Editing an antibody Fv against ApaG

The target was the protein ApaG from Alphaproteobacteria: MYSQTTRDIEVTVKPFYLDDQSSPGDNHFVWAYRVRIVNKGSRTVQLLRRHWVITDAIGRVQEVKGPGVVGEQPVLRPGDAYEYTSGTPLPTPSGIMVGTYEMEDEDGSAFDIAIPAFSLDSPHEKPRLN

The starting binder was this antibody Fv: VH: QVQLQESGPGLVKPSETLSLTCTVSGFSVFNQDLHWVRQAPGKGLEWLGVILDILNTFYNTPFTSRLTISVDTSKNQFSLKLSSVTAADTAVYYCARSLDDALAHWGQGTLVTVSS VL: EIVLTQSPDFQSVTPKEKVTITCRASQSVSKYLHWYQQKPDQSPKLLIKHASTLESGIPSRFSGSGSGTDFTLTINSLEAEDAATYYCQQDYRAPPTFGQGTKLEIK

Here is the predicted structure of the unmutated complex.
């Protein structure tokens, strides 16, 4: 479990490997990750956009940017929590994800919150030649 | 070369299910925001929905009860099913990929006519 | 959802003229406003993203400006090949929406 707080908004991530959706013989590895966002602050905020940076085991980088999370832009009043599960494939048996969410406060001002860096681990991790 | 290409029947009977496939090359369907957009003859563009990853889709409100977007990772394809079609669903259907927020790559479009 | 209203709906234009198309959003979309060109019987083509960033391969006679609710697409010296329908689109708030389109024809 990975956690980070930005401006009293806590982001917690739990990754897990999906055996059923993976094909190691074809270099296809899939994870889900559950994200929980808790507004511990005193002001209402809204999640507007996501930005992910995904790095595989040999250093290839992919970025994913777009509005919302899972098609939604949740409004978080003080004390509210929002939870979702999303997934990502890699061509390697391990990798790393990190990112940010763009939020909007009650005044219409945008600001970023950090998503903690987390590892994508699988039972297929082995020493690599290269 | 990034390419998207729609395929499927051009004629669908009323009350049946419209089914289309988008075949992609030059990128993997994984971890991409992949969209369906349609355009009725002589009309504007209408956004239908997006598959955000293998676990998550989001549909435009009028279509939430009739629309399914899915991905077939083994074939590098994603698909659209629209149930209970009427003549109002006659349109050119486009698949598209968003990059850096904008719909940067589009298929050529396929006309689907709903007629008896 | 956010409604995008384009003006004009239709314009008959002469080559080499400057053409201005506007897009007004029902609430702020910040810079997340994109412009597309659609020629007859073709797919839409991305011209401008984030209000003012010209997509690679698009002629420099196209430009975009604005933020918040008021946006403009400008064609500084119209060419015959620019006869098309132009759409604005926002992705600031879900669901993404398109303007109704502006059709340009050559006079």
């Amino acid at each position: 479990m990975y956690s980070q707080t930005t401006r009293d908004i806590e982001v917690t991530v739990k990754p897990f490997y999906l055996d059923d959706q993976s094909s190691p013989g074809d270099n296809h590895f899939v994870w889900a990750y559950r994200v929980r966002i808790v507004n511990k602050g005193s002001r209402t905020v809204q999640l507007l956009r996501r930005h992910w940076v995904i790095t595989d085991a040999i250093g290839r980088v992919q970025e994913v940017k777009g509005p919302g999370v899972v098609g939604e832009q949740p409004v978080l009043r003080p004390g509210d929590a929002y939870e979702y599960t999303s997934g990502t494939p890699l061509p390697t048996p391990s990798g790393i994800m990190v990112g940010t969410y763009e939020m909007e406060d009650e005044d219409g001002s945008a600001f970023d919150i950090a998503i903690p860096a987390f590892s994508l681990d699988s039972p297929h991790e082995k020493p690599r030649l290269n | 070369q990034v390419q998207l290409q729609e395929s499927g029947p051009g004629l669908v009977k009323p009350s049946e299910t419209l089914s289309l496939t988008c075949t992609v090359s030059g990128f993997s369907v994984f971890n991409q925001d992949l969209h369906w957009v349609r355009q009725a003859p002589g009309k504007g563009l209408e956004w239908l929905g997006v598959i955000l990853d293998i676990l998550n889709t989001f549909y435009n409100t009028p279509f939430t009860s009739r629309l399914t977007i899915s991905v077939d990772t083994s074939k590098n394809q994603f698909s659209l099913k629209l149930s209970s079609v009427t003549a109002a669903d006659t349109a050119v259907y486009y698949c598209a990929r968003s990059l850096d927020d904008a719909l940067a790559h589009w298929g050529q479009g396929t006309l689907v006519t709903v007629s008896s | 959802e956010i409604v995008l209203t384009q003006s004009p709906d239709f314009q008959s234009v002469t080559p080499k003229e400057k053409v201005t198309i506007t897009c007004r959003a029902s609430q702020s979309v910040s810079k997340y406003l994109h412009w597309y060109q659609q020629k007859p019987d073709q797919s839409p083509k991305l011209l401008i993203k984030h209000a003012s960033t010209l997509e690679s391969g698009i002629p420099s006679r196209f430009s975009g400006s604005g933020s918040g609710t008021d946006f403009t697409l400008t064609i500084n010296s119209l060419e015959a090949e620019d006869a098309a329908t132009y759409y604005c689109q926002q992705d600031y708030r879900a669901p993404p929406t398109f303007g109704q389109g502006t059709k340009l024809e050559i006079k």

The site lay mostly on the target's strands and neighbouring loops. It combined basic residues (Arg49, Arg50, Lys65), acidic ones (Glu102, Glu104) and uncharged surface that included Val30, Pro67, Val70 and the stretch from Thr85 to Pro89. Binder residues are marked VH or VL, and numbering runs sequentially along each chain instead of following an antibody scheme.

All structures and binding changes were computed predictions, with nothing measured in the lab. Each candidate was built from, and compared with, the best design up to that point, called the parent sequence.

1. VH Asp101Phe replaced a CDR-H3 aspartate that formed a salt bridge with target Arg49. On this prediction, the edit would make binding much weaker, and it was dropped. The Fv could no longer be placed reliably on the target, probably because a bulky, neutral ring could not stand in for the charge pair.

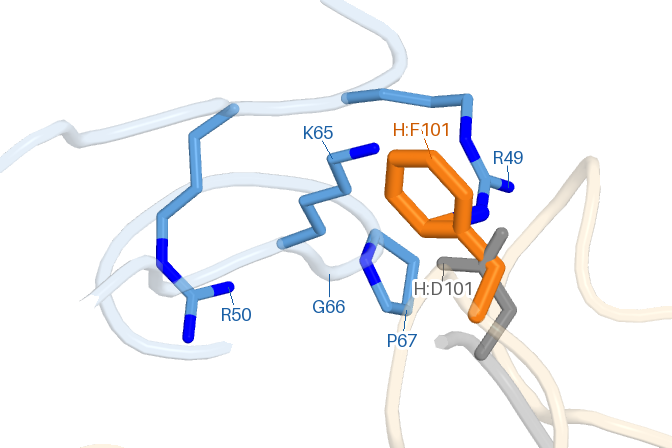
VH Asp101Phe is shown near target Arg49, Arg50 and Lys65, with the old side chain in gray, the new one in orange and target residues in blue. Dashes in these pictures mark polar contacts in a single prediction; only those that persist from model to model count as bonds in the text.

2. VH Leu55Ser changed a CDR-H2 leucine that rested against target Ala32, Ser86 and Gly87. With the edit applied, binding was expected to fall sharply, so the parent sequence stood. No dependable binding arrangement emerged. Serine was presumably too small and polar to cover this patch of short side chains and backbone.

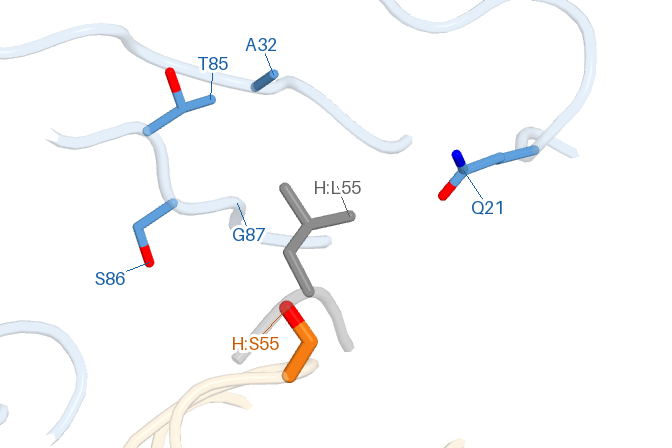
VH Leu55Ser is shown with target Ala32, Ser86 and Gly87.

3. VH Leu52Ile and VH Leu55Phe came together in CDR-H2, where the first leucine touched target Val70 and the second Ala32, Ser86 and Gly87. Following these edits, predicted binding was essentially unaltered, and neither was kept. VH Ile52 only grazed target Arg50 and Gly71, while VH Phe55 held on to Ser86 and Gly87 and reached Leu18, Gln21 and Val30. Position 55 seemed to tolerate another large hydrophobic residue, although the two edits might have offset each other.

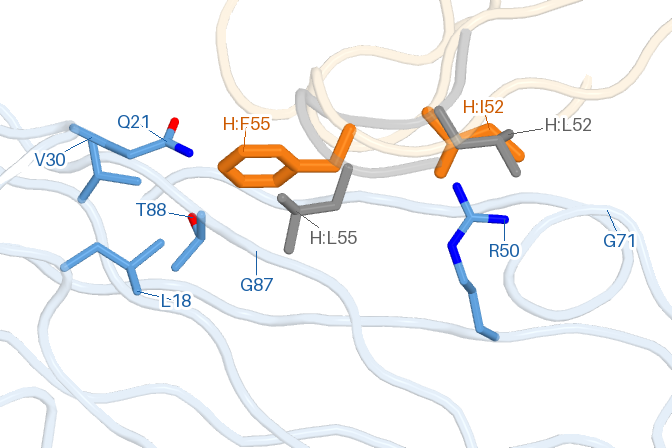
VH Leu52Ile and VH Leu55Phe are shown with target Leu18, Gln21, Val30, Arg50 and Gly71.

4. VL Tyr32Trp altered a CDR-L1 tyrosine that lay against target Arg49 and hydrogen-bonded to Glu102. The prediction was for much weaker binding, and the tyrosine stayed. The modelled complex was too uncertain to show new contacts. Tryptophan is aromatic too, so the likely problems were its greater bulk and the missing hydroxyl.

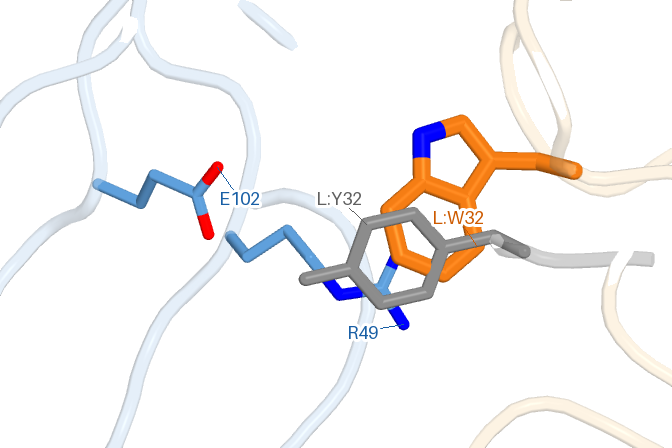
VL Tyr32Trp is shown with target Arg49 and Glu102.

5. VH Asp53Asn changed a CDR-H2 aspartate that hydrogen-bonded to target Ser86 and sat against Gly87. Once it was applied, computed binding went down steeply, and the candidate was set aside. Its position on the target was unresolved. Since asparagine nearly matches aspartate in size, the carboxylate's charge or hydrogen-bonding pattern probably mattered.

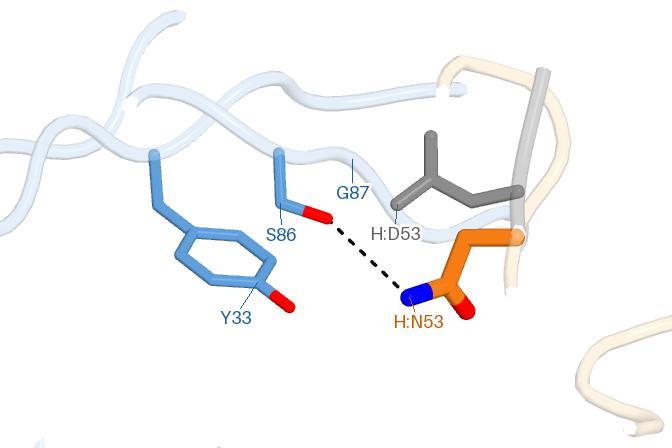
VH Asp53Asn is shown with target Tyr33, Ser86 and Gly87.

6. VH Asp53His put an imidazole ring in place of the same aspartate beside target Ser86 and Gly87. Following the edit, predicted binding was greatly reduced, and the parent sequence was retained. Again there was no trustworthy complex. Histidine, like asparagine, can form hydrogen bonds, so polarity alone appeared insufficient here.

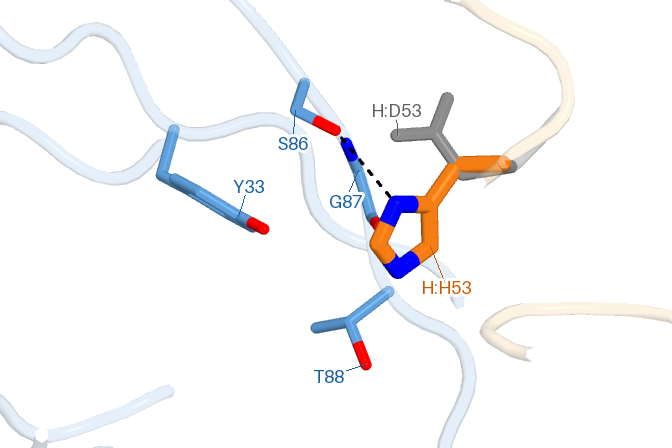
VH Asp53His is shown with target Ser86, Gly87 and Thr88.

7. VH Phe30Ile replaced a CDR-H1 ring that touched target His28 and Pro89. On this prediction, the edit would make binding stronger, and the candidate became the parent sequence. VH Ile30 gave up His28, stayed against Pro89 and made a backbone hydrogen bond to target Gln62. The smaller hydrophobic side chain may have let the loop settle more favorably.

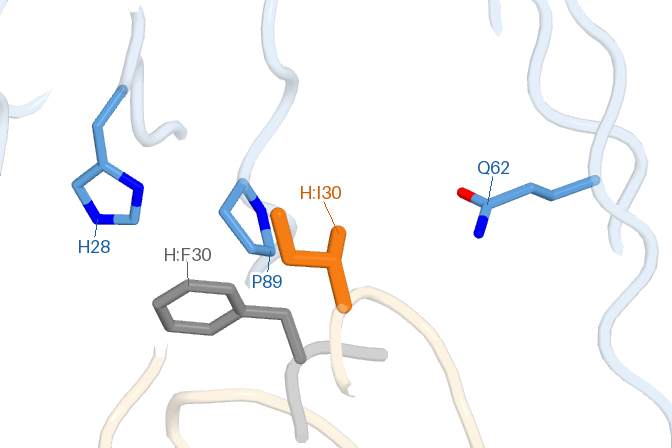
VH Phe30Ile is shown with target His28, Gln62 and Pro89.

8. VH Phe58Ser removed a CDR-H2 ring that leaned on target Gly71. With this edit, computed binding went up, and it was carried forward. VH Ser58 scarcely reached Gly71, and VH Asp53 lost a hydrogen bond to the backbone of target Gly87. These contact changes did not explain the gain.

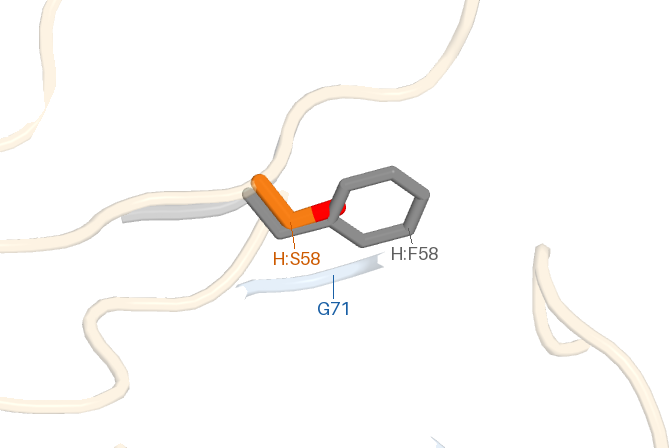
VH Phe58Ser is shown with target Gly71.

9. VL Tyr92His changed a CDR-L3 tyrosine that touched target Leu48, hydrogen-bonded to Glu104 and bonded through its own backbone to Gln73. Following the edit, predicted binding was about the same, so the parent sequence stood. VL His92 kept only the backbone bond, suggesting that the tyrosine's side-chain contacts added little overall.

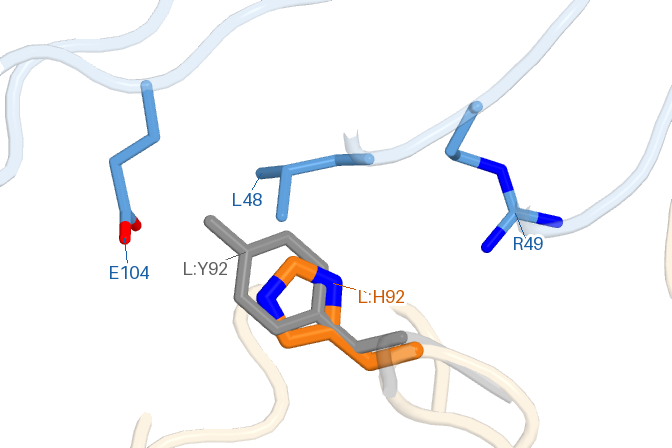
VL Tyr92His is shown with target Leu48, Arg49 and Glu104.

10. VH Asp53Tyr and VH Ile54Leu altered adjacent CDR-H2 residues. The aspartate had engaged target Ser86 and Gly87, and the isoleucine had nestled against Val30, Gly87 and Pro89. The pair was predicted to make binding far weaker and was discarded. No reliable structure of the complex resulted. Losing the aspartate was a plausible cause, given candidates 5 and 6, but the leucine's effect could not be separated out.

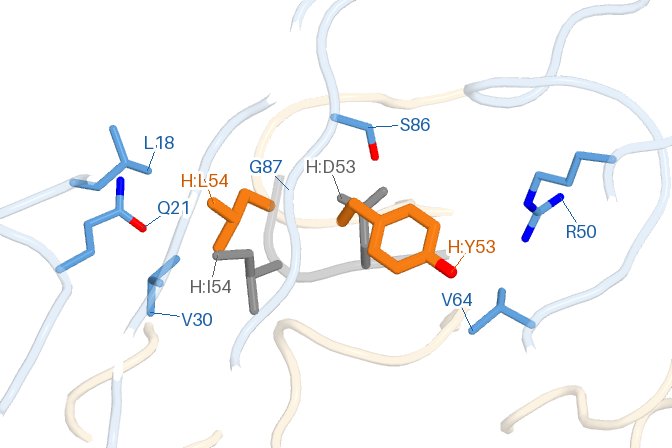
VH Asp53Tyr and VH Ile54Leu are shown with target Val30, Arg50, Ser86 and Gly87.

11. VH Thr57Ser was combined with VL Tyr92His. The CDR-H2 threonine had no consistent target contact, while the tyrosine met target Leu48, Gln73 and Glu104. With both applied, binding was expected to rise, and this candidate became the parent sequence. VH Ser57 also lacked a consistent contact, and VL His92 kept only its backbone bond to Gln73. Elsewhere, the backbone bond from VH Ile30 to target Gln62, which had lapsed, reappeared. Because VL Tyr92His alone had been neutral, the gain pointed to VH Thr57Ser or the combination, perhaps through an indirect effect on loop shape.

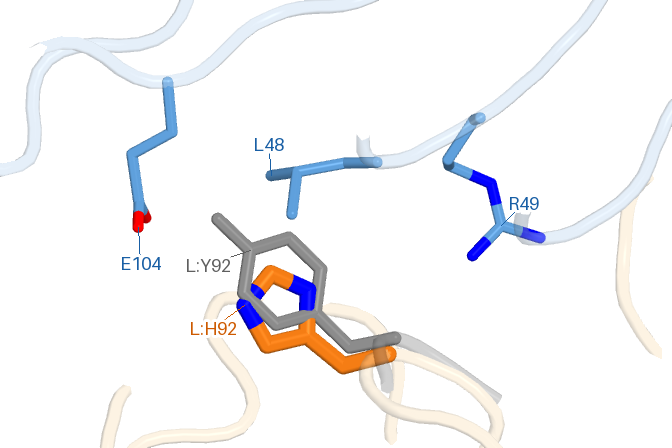
VL Tyr92His, one of the two edits, is shown with target Leu48, Arg49 and Glu104.

12. VL Asp91His replaced a CDR-L3 aspartate that held target Arg49 by a salt bridge and a backbone hydrogen bond. Following the edit, modelled binding was little changed, and the aspartate was retained. VL His91 lay against target Pro67 instead, while VH Asp100 gained a salt bridge to Arg49 and packing against Lys65. VH Ile30 and VH Asn31 lost some contacts. The substitute salt bridge may have made up for these losses.

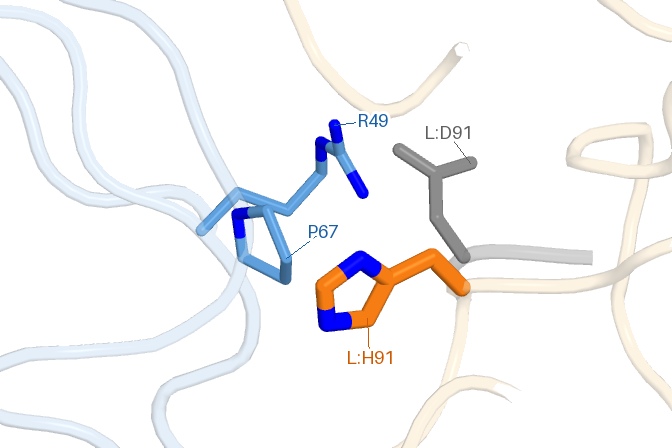
VL Asp91His is shown with target Arg49 and Pro67.

13. VH Asp33Lys and VH Leu55Val changed a CDR-H1 aspartate paired with target Arg50 and the leucine covering Ser86 and Gly87. On this prediction, they would make binding much weaker, and both were dropped. VH Lys33 hydrogen-bonded to the backbone of target Lys65 but brought a positive charge close to Arg50, and VH Val55 reached only Ser86. VH Asn31 gained contact with target Pro89 but lost Ile54 and Thr88, and VH Ile30 lost its bond to Gln62. Charge repulsion and reduced coverage were both plausible causes, though neither edit was tried alone.

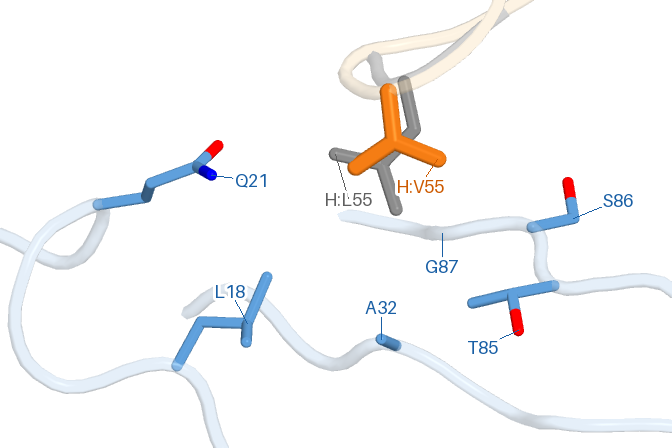
VH Leu55Val, one of the two edits, is shown with target Ala32, Ser86 and Gly87.

14. VL Ala94Val enlarged a CDR-L3 residue whose contact was a backbone hydrogen bond to target Gln73. When it was applied, predicted binding went up, and the edit joined the parent sequence. VL Val94 preserved that bond and added packing against target Pro67 and Gln73, probably filling space that alanine had left open.

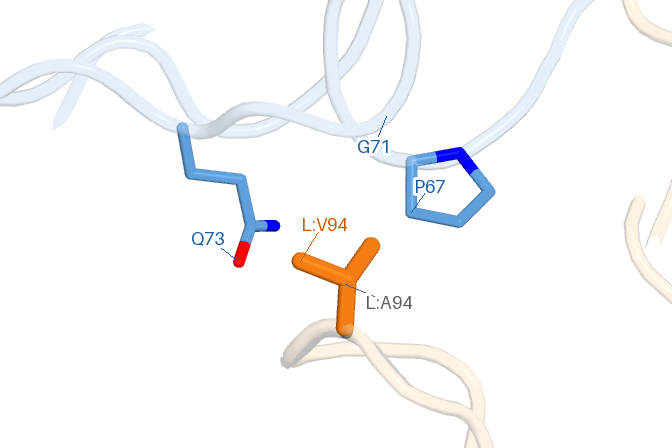
VL Ala94Val is shown with target Pro67, Gly71 and Gln73.

15. VL Val94Leu lengthened the side chain now resting on target Pro67 and Gln73. Following the edit, computed binding stayed roughly flat, and valine remained. VL Leu94 kept the existing contacts and also reached target Gly71 and Glu72, while VH Asp53 lost its bond to the backbone of target Gly87. Valine apparently already supplied the useful packing.

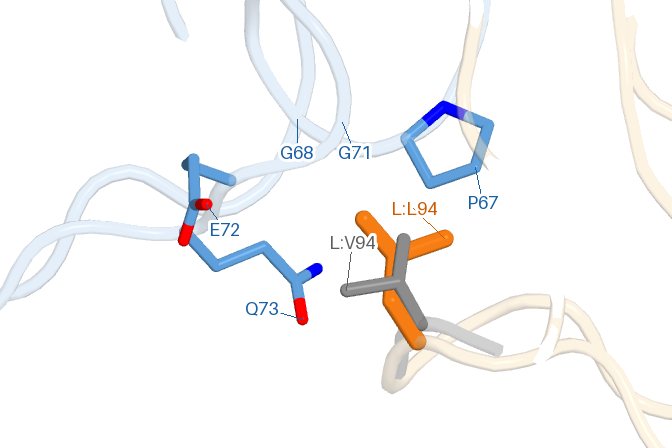
VL Val94Leu is shown with target Pro67, Gly71, Glu72 and Gln73.

The best design overall was candidate 14, which was predicted to bind far better than the starting Fv, with a confidently modelled interface. It carried VH Phe30Ile, VH Thr57Ser, VH Phe58Ser, VL Tyr92His and VL Ala94Val.

Its sequence was: VH: QVQLQESGPGLVKPSETLSLTCTVSGFSVINQDLHWVRQAPGKGLEWLGVILDILNSSYNTPFTSRLTISVDTSKNQFSLKLSSVTAADTAVYYCARSLDDALAHWGQGTLVTVSS VL: EIVLTQSPDFQSVTPKEKVTITCRASQSVSKYLHWYQQKPDQSPKLLIKHASTLESGIPSRFSGSGSGTDFTLTINSLEAEDAATYYCQQDHRVPPTFGQGTKLEIK

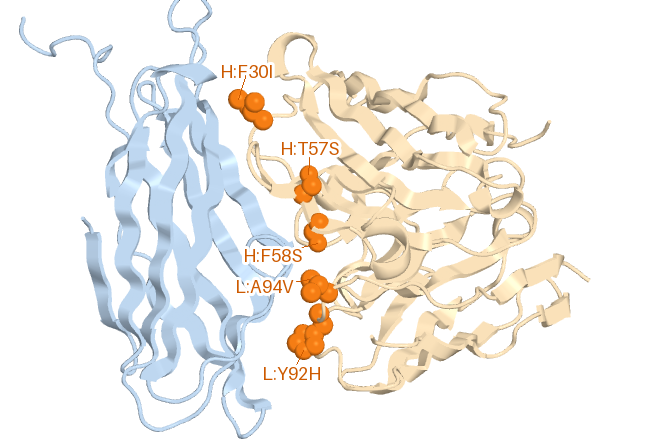
The whole final complex is shown with the target in pale blue, the binder in pale orange and the side chains that differ from the start as orange spheres.

Against this target, the predictions favored acidic side chains facing the basic patch. VH Asp33 paired with target Arg50, VH Asp100 with Lys65, and VH Asp101 with Arg49 and Lys65. VL Asp91 also met Arg49, but appeared replaceable when another aspartate took over. At the acidic residues, VL Tyr32 bonded to target Glu102, and VL Arg93, which was never varied, paired with Glu104.

Along target Ser86 to Pro89, the predictions favored aspartate at VH 53, with hydrophobic cover from VH Ile54 and a large nonpolar residue at VH 55. They also preferred medium-sized branched side chains at VH 30, against target Pro89, and at VL 94, against Pro67. Serine was preferred to phenylalanine at VH 58, and serine at VH 57 was favored alongside histidine at VL 92.

The changes to avoid, on these predictions, were replacing VH Asp53, trading VH Asp101 for a hydrophobic ring, shrinking VH Leu55, putting tryptophan at VL 32 and, probably, placing a positive charge beside target Arg50. Reaching more of the target did not by itself improve predicted binding.